# Nanobody substitutions against a Conexibacter XRE-family transcriptional regulator

Target sequence: MGTRTLDRRRLDSPHRNPLLERFGLAARRLREERGLTRDAVGVASGLSPVYIGNIERGEVNPTLLTQTRLATGLGIPLDALVAAAFGDDERDR

Starting nanobody, numbered sequentially rather than by an antibody scheme: QVQLQESGGGLVQAGGSLRLSCAASGNTFSTQPMGWYRQAPGKEREFVAAIWSNGITVYADSVKGRFTISRDNAKNTVYLQMNSLKPEDTAVYYCASINGLYWGQGTQVTVSS

A model of the two together, with the target as the first chain:
């Protein structure tokens, strides 16, 4: 049995989690609206800029604590970040 | 519910210094991350510096090492100490809350070469 192929790590994966993508897009939009780089949000949140980029692209599933740190770095409470990401999802049903 | 008033702008020669002040009214200042933005003629408004209530500061790369942001929560005031000024720093400087809800009227800084 050989070493597992890491195809689940490829950026061209055929399936992405739409919740993570939607969360990441909202976080990126809020950051850009504030004129902040990922580096600046990283300093304010305690998250690395690379990890913030991974979140923004929907490539990682951030923990509740990570989401809270990110919201702090964006200058808003967590419920506002979650509302920016998912506020319209429930109306689509 | 929050009003912001900038002061301390003016004309200065390159290499000089200025200190901007931002007085805030209202009870929510001590919990708000506050910052400075600037807008040069014909350019978009850009981030300069910010300070969180716990004292963490961030800076745009163009001002790191030259500008210092600070806050005095007892006086509801944010400061921007600007040293080693360059003509490129010429702009209207705005105090703002980082959540984007509250903005001052701006103070002009002009740096002559």
């Amino acid at each position: 049995m050989g070493t597992r192929t890491l195809d689940r790590r490829r950026l061209d994966s055929p399936h992405r989690n739409p919740l993570l993508e939607r969360f990441g897009l909202a976080a990126r939009r809020l950051r850009e609206e504030r004129g902040l780089t990922r580096d600046a949000v990283g300093v304010a949140s305690g998250l690395s800029p690379v990890y913030i980029g991974n979140i923004e692209r929907g490539e990682v599933n951030p923990t509740l604590l990570t989401q809270t740190r990110l919201a702090t770095g964006l200058g808003i409470p967590l419920d506002a970040l979650v509302a920016a990401a998912f506020g319209d999802d429930e109306r689509d049903r | 519910q929050v009003q912001l008033q900038e002061s301390g702008g003016g004309l200065v020669q390159a290499g000089g210094s200025l200190r901007l002040s931002c007085a805030a009214s209202g009870n929510t200042f001590s919990t708000q991350p506050m910052g400075w933005y600037r807008q040069a003629p014909g350019k978009e408004r850009e981030f300069v510096a910010a300070i969180w209530s716990n004292g963490i500061t961030v800076y745009a790369d163009s001002v790191k090492g030259r500008f210092t942001i600070s806050r005095d929560n007892a006086k509801n005031t944010v400061y921007l100490q600007m040293n080693s000024l360059k003509p490129e720093d010429t702009a209207v400087y705005y105090c703002a809350s980082i959540n984007g809800l509250y903005w001052g009227q701006g103070t002009q800084v002009t740096v002559s070469s």

All structures and outcomes here are computed predictions, and none has been confirmed by experiment.

## Mutant 1

What do P33→I, I56→L and N99→E do to the binder's predicted affinity? They lower it sharply. In the parent sequence, the best design so far, P33 (CDR1) rests on target G75, I56 (CDR2) meets target V43, and N99 (CDR3) grazes target R34, G75 and I76. The mutant has no reliable pose, and no single substitution can be blamed.

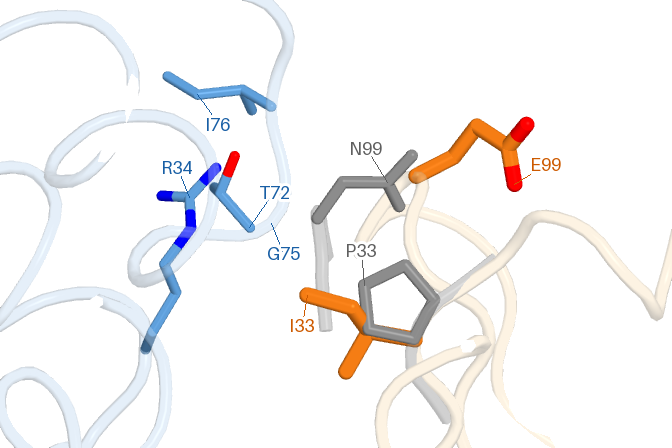
N99→E and P33→I overlaid on the parent pose near R34, T72, G75 and I76, with old side chains gray, new ones orange and target residues blue. Only one of the repeated predictions is pictured each time, with dashes for its possible hydrogen bonds; the description keeps to bonds found in a majority of the models.

## Mutant 2

Which direction does predicted binding move with T57→P, V58→I and N99→D? Steeply downward. In the parent's CDR2, T57 brushes target V43, while V58 sits against target A40 and V43. The mutant cannot be placed with confidence, so backbone restriction, added bulk and new charge all remain possible causes.

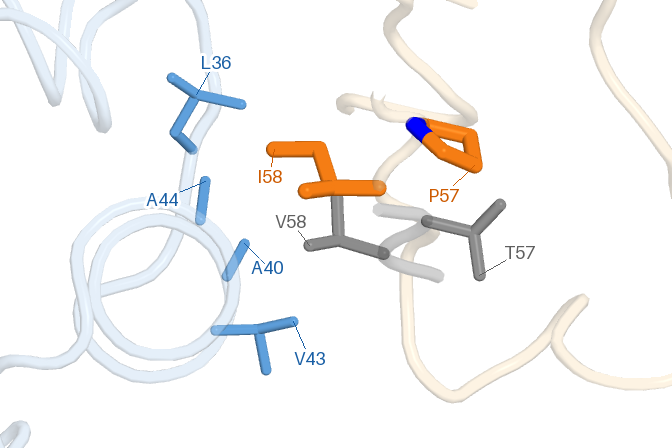
V58→I and T57→P near target L36, A40, V43 and A44.

## Mutant 3

Is I56→R harmful or helpful to the modelled complex? Harmful. Isoleucine makes a nonpolar contact with target V43, whereas the arginine mutant has no dependable pose. A long, charged side chain probably suits this hydrophobic spot poorly.

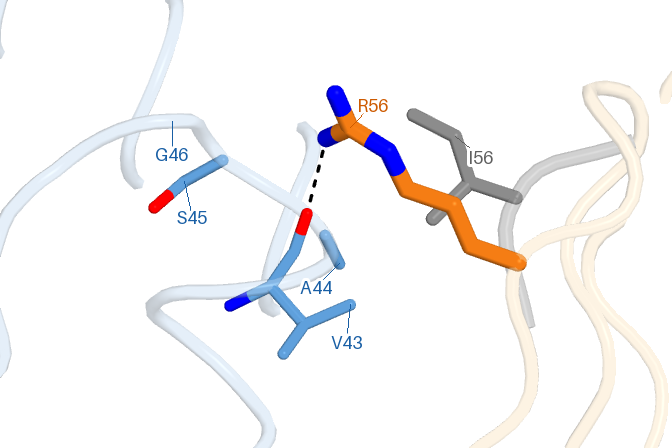
I56→R beside target V43, A44, S45 and G46.

## Mutant 4

Is the V58→G mutant predicted to bind worse than the parent sequence? Yes, far worse, and its placement is uncertain. Glycine removes the side chain that covers target A40 and V43, likely leaving a gap and loosening the backbone.

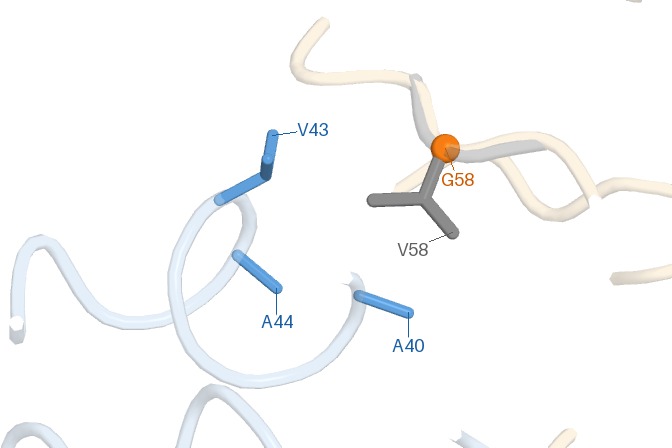
V58→G overlaid on the parent pose by target A40, V43 and A44.

## Mutant 5

What do W52→T, I56→M and V58→I do to predicted affinity? They reduce it greatly, leaving no trustworthy pose. The parent's W52, in CDR2, lies against target A44 and G73 and hydrogen-bonds to the backbone of target T72. Threonine could hardly span that surface, but the residues touching target V43 change too, so the cause is unresolved.

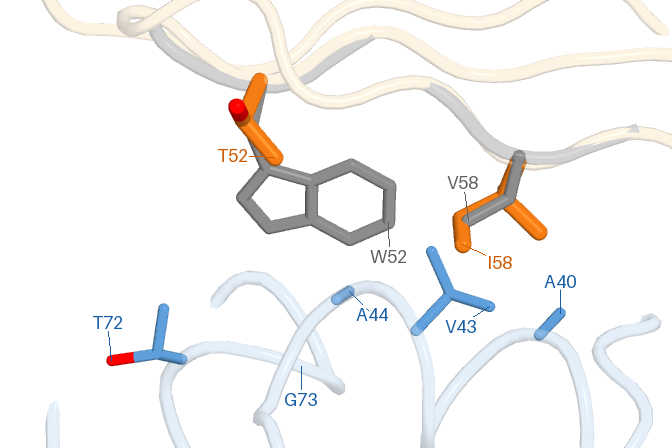
V58→I and W52→T overlaid on the parent pose near target A40, V43, A44, T72 and G73.

## Mutant 6

Which way does predicted binding move with I98→N? Far downward, with no convincing pose. I98, in CDR3, leans on target R34 and hydrogen-bonds to it through the binder's backbone. Asparagine could offer the same backbone bond, so the loss suggests that a hydrophobic side chain matters here.

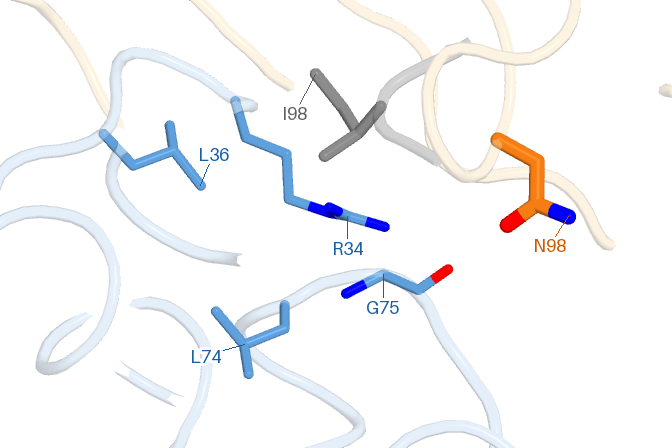
I98→N overlaid on the parent pose by target R34, L36, L74 and G75.

## Mutant 7

Is N99→F harmful or helpful to the modelled complex? Very harmful. N99 only skims target R34, G75 and I76, yet the mutant finds no settled pose. Such light contacts do not explain the drop, though a large ring may crowd the interface or reshape CDR3.

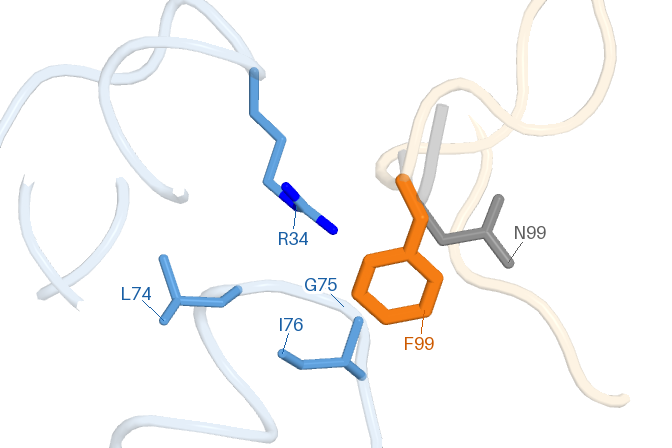
N99→F overlaid on the parent pose by target R34, L74, G75 and I76.

## Mutant 8

Is the mutant with P33→V, I56→Q and I98→R predicted to bind worse than the parent sequence? Yes, much worse, with no reliable placement. The original residues touch target G75, V43 and R34, respectively. Arginine beside target R34 could be repelled, and glutamine is polar for a partner of V43, but neither effect is isolated.

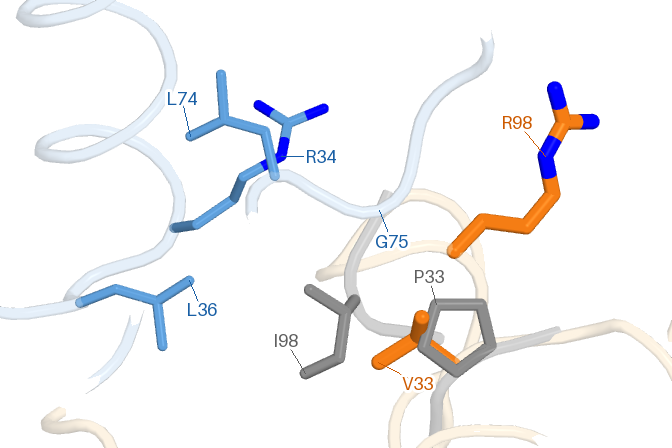
I98→R and P33→V overlaid on the parent pose near target R34, L36, L74 and G75.

## Mutant 9

What does V58→P do to predicted affinity? It raises it, and this mutant becomes the parent sequence. Proline, compact and nonpolar like valine, keeps the contacts with target A40 and V43. In the binder's framework, Y37 gains contact with target G35 and F47 with target A40. Better seating may outweigh the new, unfavorable approach of binder D61 to target D39, both negatively charged.

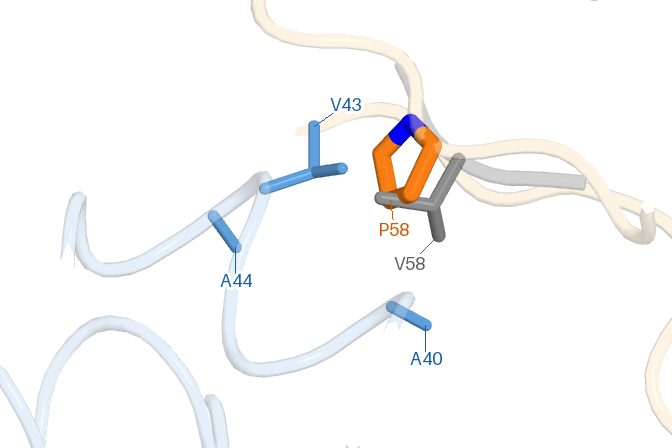
V58→P against target A40, V43 and A44.

## Mutant 10

Which direction does predicted binding move with S53→P, P58→V and I98→L? Strongly upward, so all three are carried forward. Position 53, in CDR2, has no lasting target contact before or after, and the restored V58 still covers target A40 and V43. L98 keeps the backbone bond to target R34 but lacks isoleucine's packing against R34 and L36.

Binder I56 now reaches target A44, F47 shifts from target A40 to G35, Y37 leaves G35, and the like-charge pairing disappears. Since valine only restores the starting residue, the gain presumably involves P53, L98 or both.

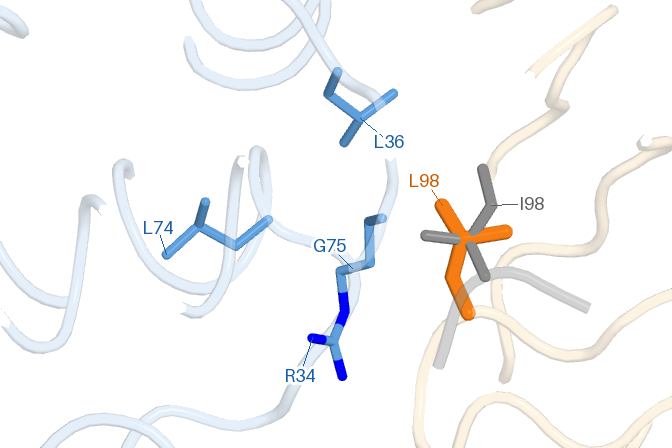
I98→L near target R34, L36, L74 and G75.

## Mutant 11

Are P33→S, P53→S and I56→V harmful or helpful to the modelled complex? Neither; together they are roughly neutral, and the parent sequence stays. S33 touches target G75 more lightly than proline, V56 retains target V43 and A44, and position 53 remains out of steady contact. Binder L98 gains target G75, while W52 adds contact with target L36 and a hydrogen bond to G73's backbone. Gains and losses may cancel.

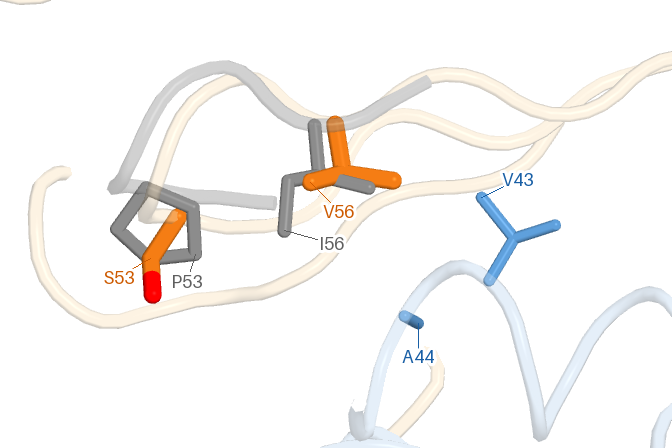
I56→V and P53→S, with target V43 and A44.

## Mutant 12

Is the mutant with L98→N, N99→L and L101→T predicted to bind worse than the parent sequence? Yes, by a wide margin. In this parent, L98 and N99 both make backbone hydrogen bonds to target R34, and L101 lies against target E33 and R34. The altered CDR3 yields no dependable pose, plausibly because both original leucines become polar, though the three effects cannot be separated.

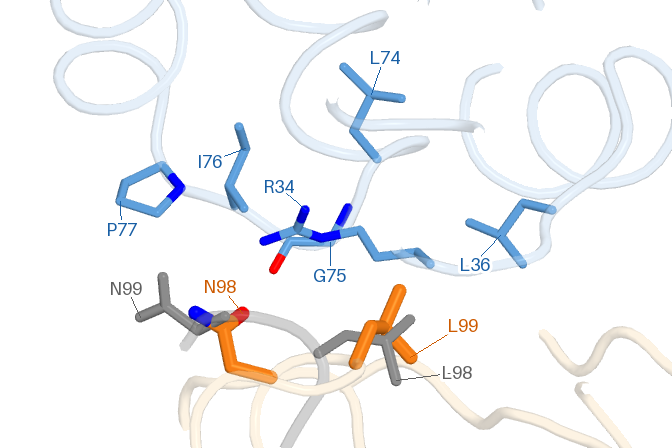
N99→L and L98→N overlaid on the parent pose near target R34, L36, G75 and I76.

## Mutant 13

What does P33→Y do to predicted affinity? It lowers it severely, and the pose becomes uncertain. Proline sits against target G75, and because glycine has no side chain, this is a close approach to the backbone. Tyrosine is probably too large for the space.

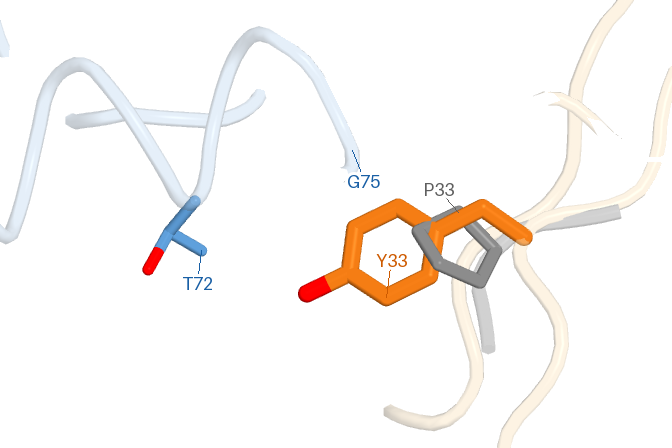
P33→Y near target T72 and G75.

## Mutant 14

Which way does predicted binding move with P33→S, I56→T and L98→Y? Sharply downward, without a credible pose. The parent residues engage target G75, the V43–A44 pair and R34, respectively. Serine is tolerated in mutant 11, so suspicion falls more on polar T56 or bulky Y98.

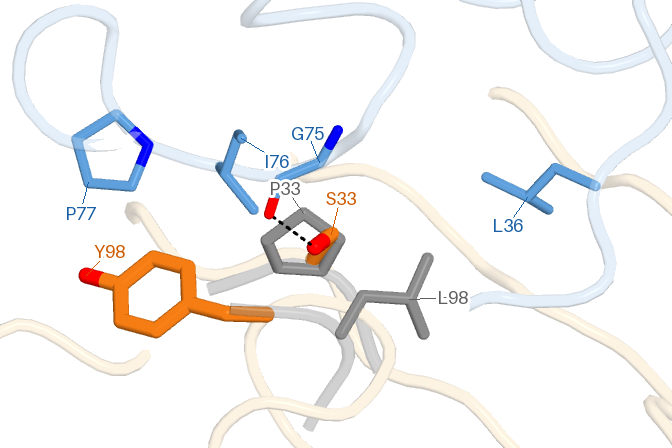
L98→Y and P33→S near target L36, G75, I76 and P77.

## Mutant 15

Is L98→Q harmful or helpful to the modelled complex? Very harmful. Q98 preserves the backbone bond to target R34, but binder I56 loses target V43. As with asparagine, a polar side chain seems unsuited here, and it may shift how the whole binder sits.

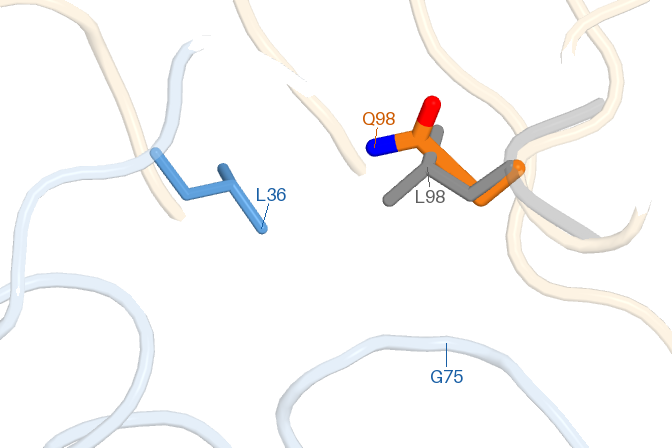
L98→Q near target L36 and G75.

## Mutant 16

Is the P33→A mutant predicted to bind worse than the parent sequence? No, it is better, and it becomes the new parent. Alanine only grazes target G75, where proline presses against it, and binder L98 now reaches G75. The same exchange accompanies serine in mutant 11, suggesting that a small residue makes room for leucine.

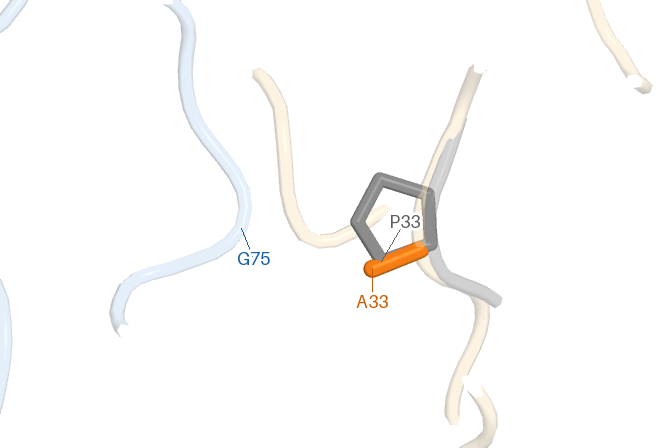
P33→A beside target G75.

## Mutant 17

What does V58→M do to predicted affinity? It cuts it heavily. Methionine still meets target A40 and V43, and binder A33 and L98 gain packing on target G75 and R34, respectively. However, W52 loses its packing on target T72, and I56 loses target V43. The longer side chain may push its CDR2 neighbors out of place.

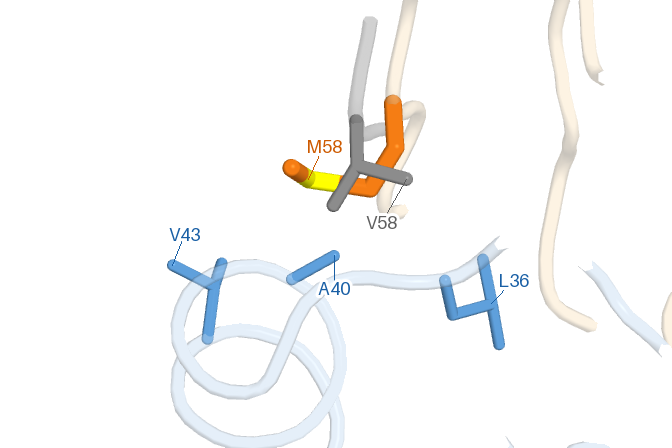
V58→M near target L36, A40 and V43.

## Mutant 18

Which direction does predicted binding move with I56→M? Downward. Isoleucine covers both target V43 and A44, whereas methionine keeps only V43. A flexible, unbranched chain seems to fit this helix surface less closely.

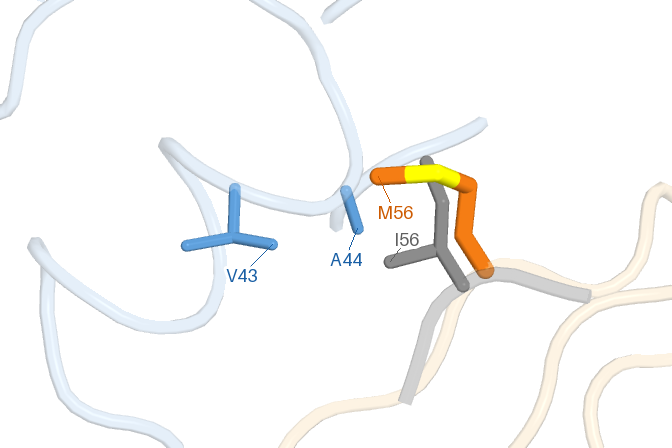
I56→M beside target V43 and A44.

## Mutant 19

Is I56→W harmful or helpful to the modelled complex? Strongly harmful. Tryptophan touches target V43 and A44 just as isoleucine does, so the contacts do not explain the loss. Its bulk may be hard to accommodate.

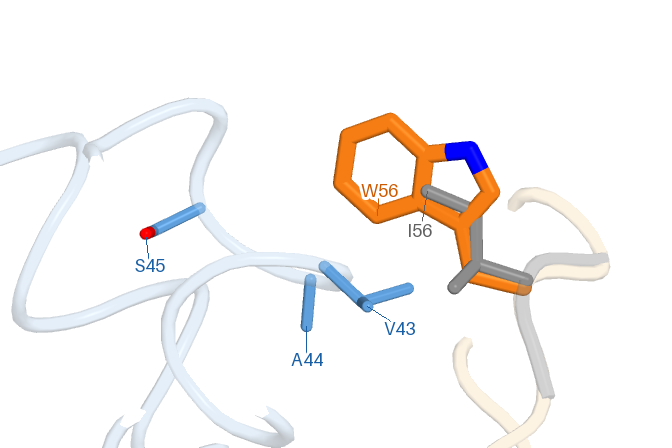
I56→W beside target V43, A44 and S45.

## What this target wants from a binder

The best design is mutant 16, which differs from the start by P33→A, S53→P and I98→L. It has a confidently modelled interface and is predicted to bind far better than the starting nanobody.

Final sequence: QVQLQESGGGLVQAGGSLRLSCAASGNTFSTQAMGWYRQAPGKEREFVAAIWPNGITVYADSVKGRFTISRDNAKNTVYLQMNSLKPEDTAVYYCASLNGLYWGQGTQVTVSS

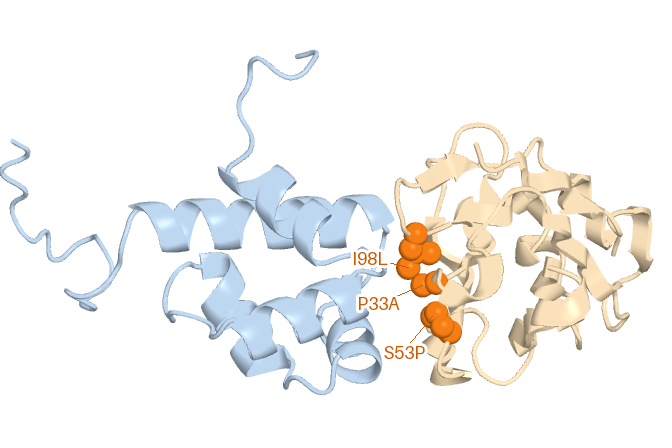
The final complex, with the target pale blue, the binder pale orange and side chains that differ from the start as orange spheres.

The predictions favor close nonpolar packing backed by hydrogen bonds involving the backbone. In CDR2, W52 covers target A44, T72 and G73 and bonds to T72's backbone, although it is never substituted alone. Position 56 favors a branched aliphatic residue against target V43 and A44: isoleucine, or perhaps valine. Position 58 favors compact valine or proline against target A40 and V43.

In CDR3, position 98 favors an aliphatic side chain, with the final leucine lying against target G75 while its backbone bonds to target R34. N99 makes a backbone-to-backbone bond with target G75, and L101 covers target E33 and R34. Beside them, CDR1 position 33 does best with a small alanine, while P53's separate contribution remains unknown. The unchanged framework also takes part: Y37 lies against target R34 and bonds to its backbone, and F47 covers target G35 and L36.

The predictions argue against large aromatics at binder positions 33, 56 and 99, arginine or methionine at 56, glycine or methionine at 58, and polar amides at 98.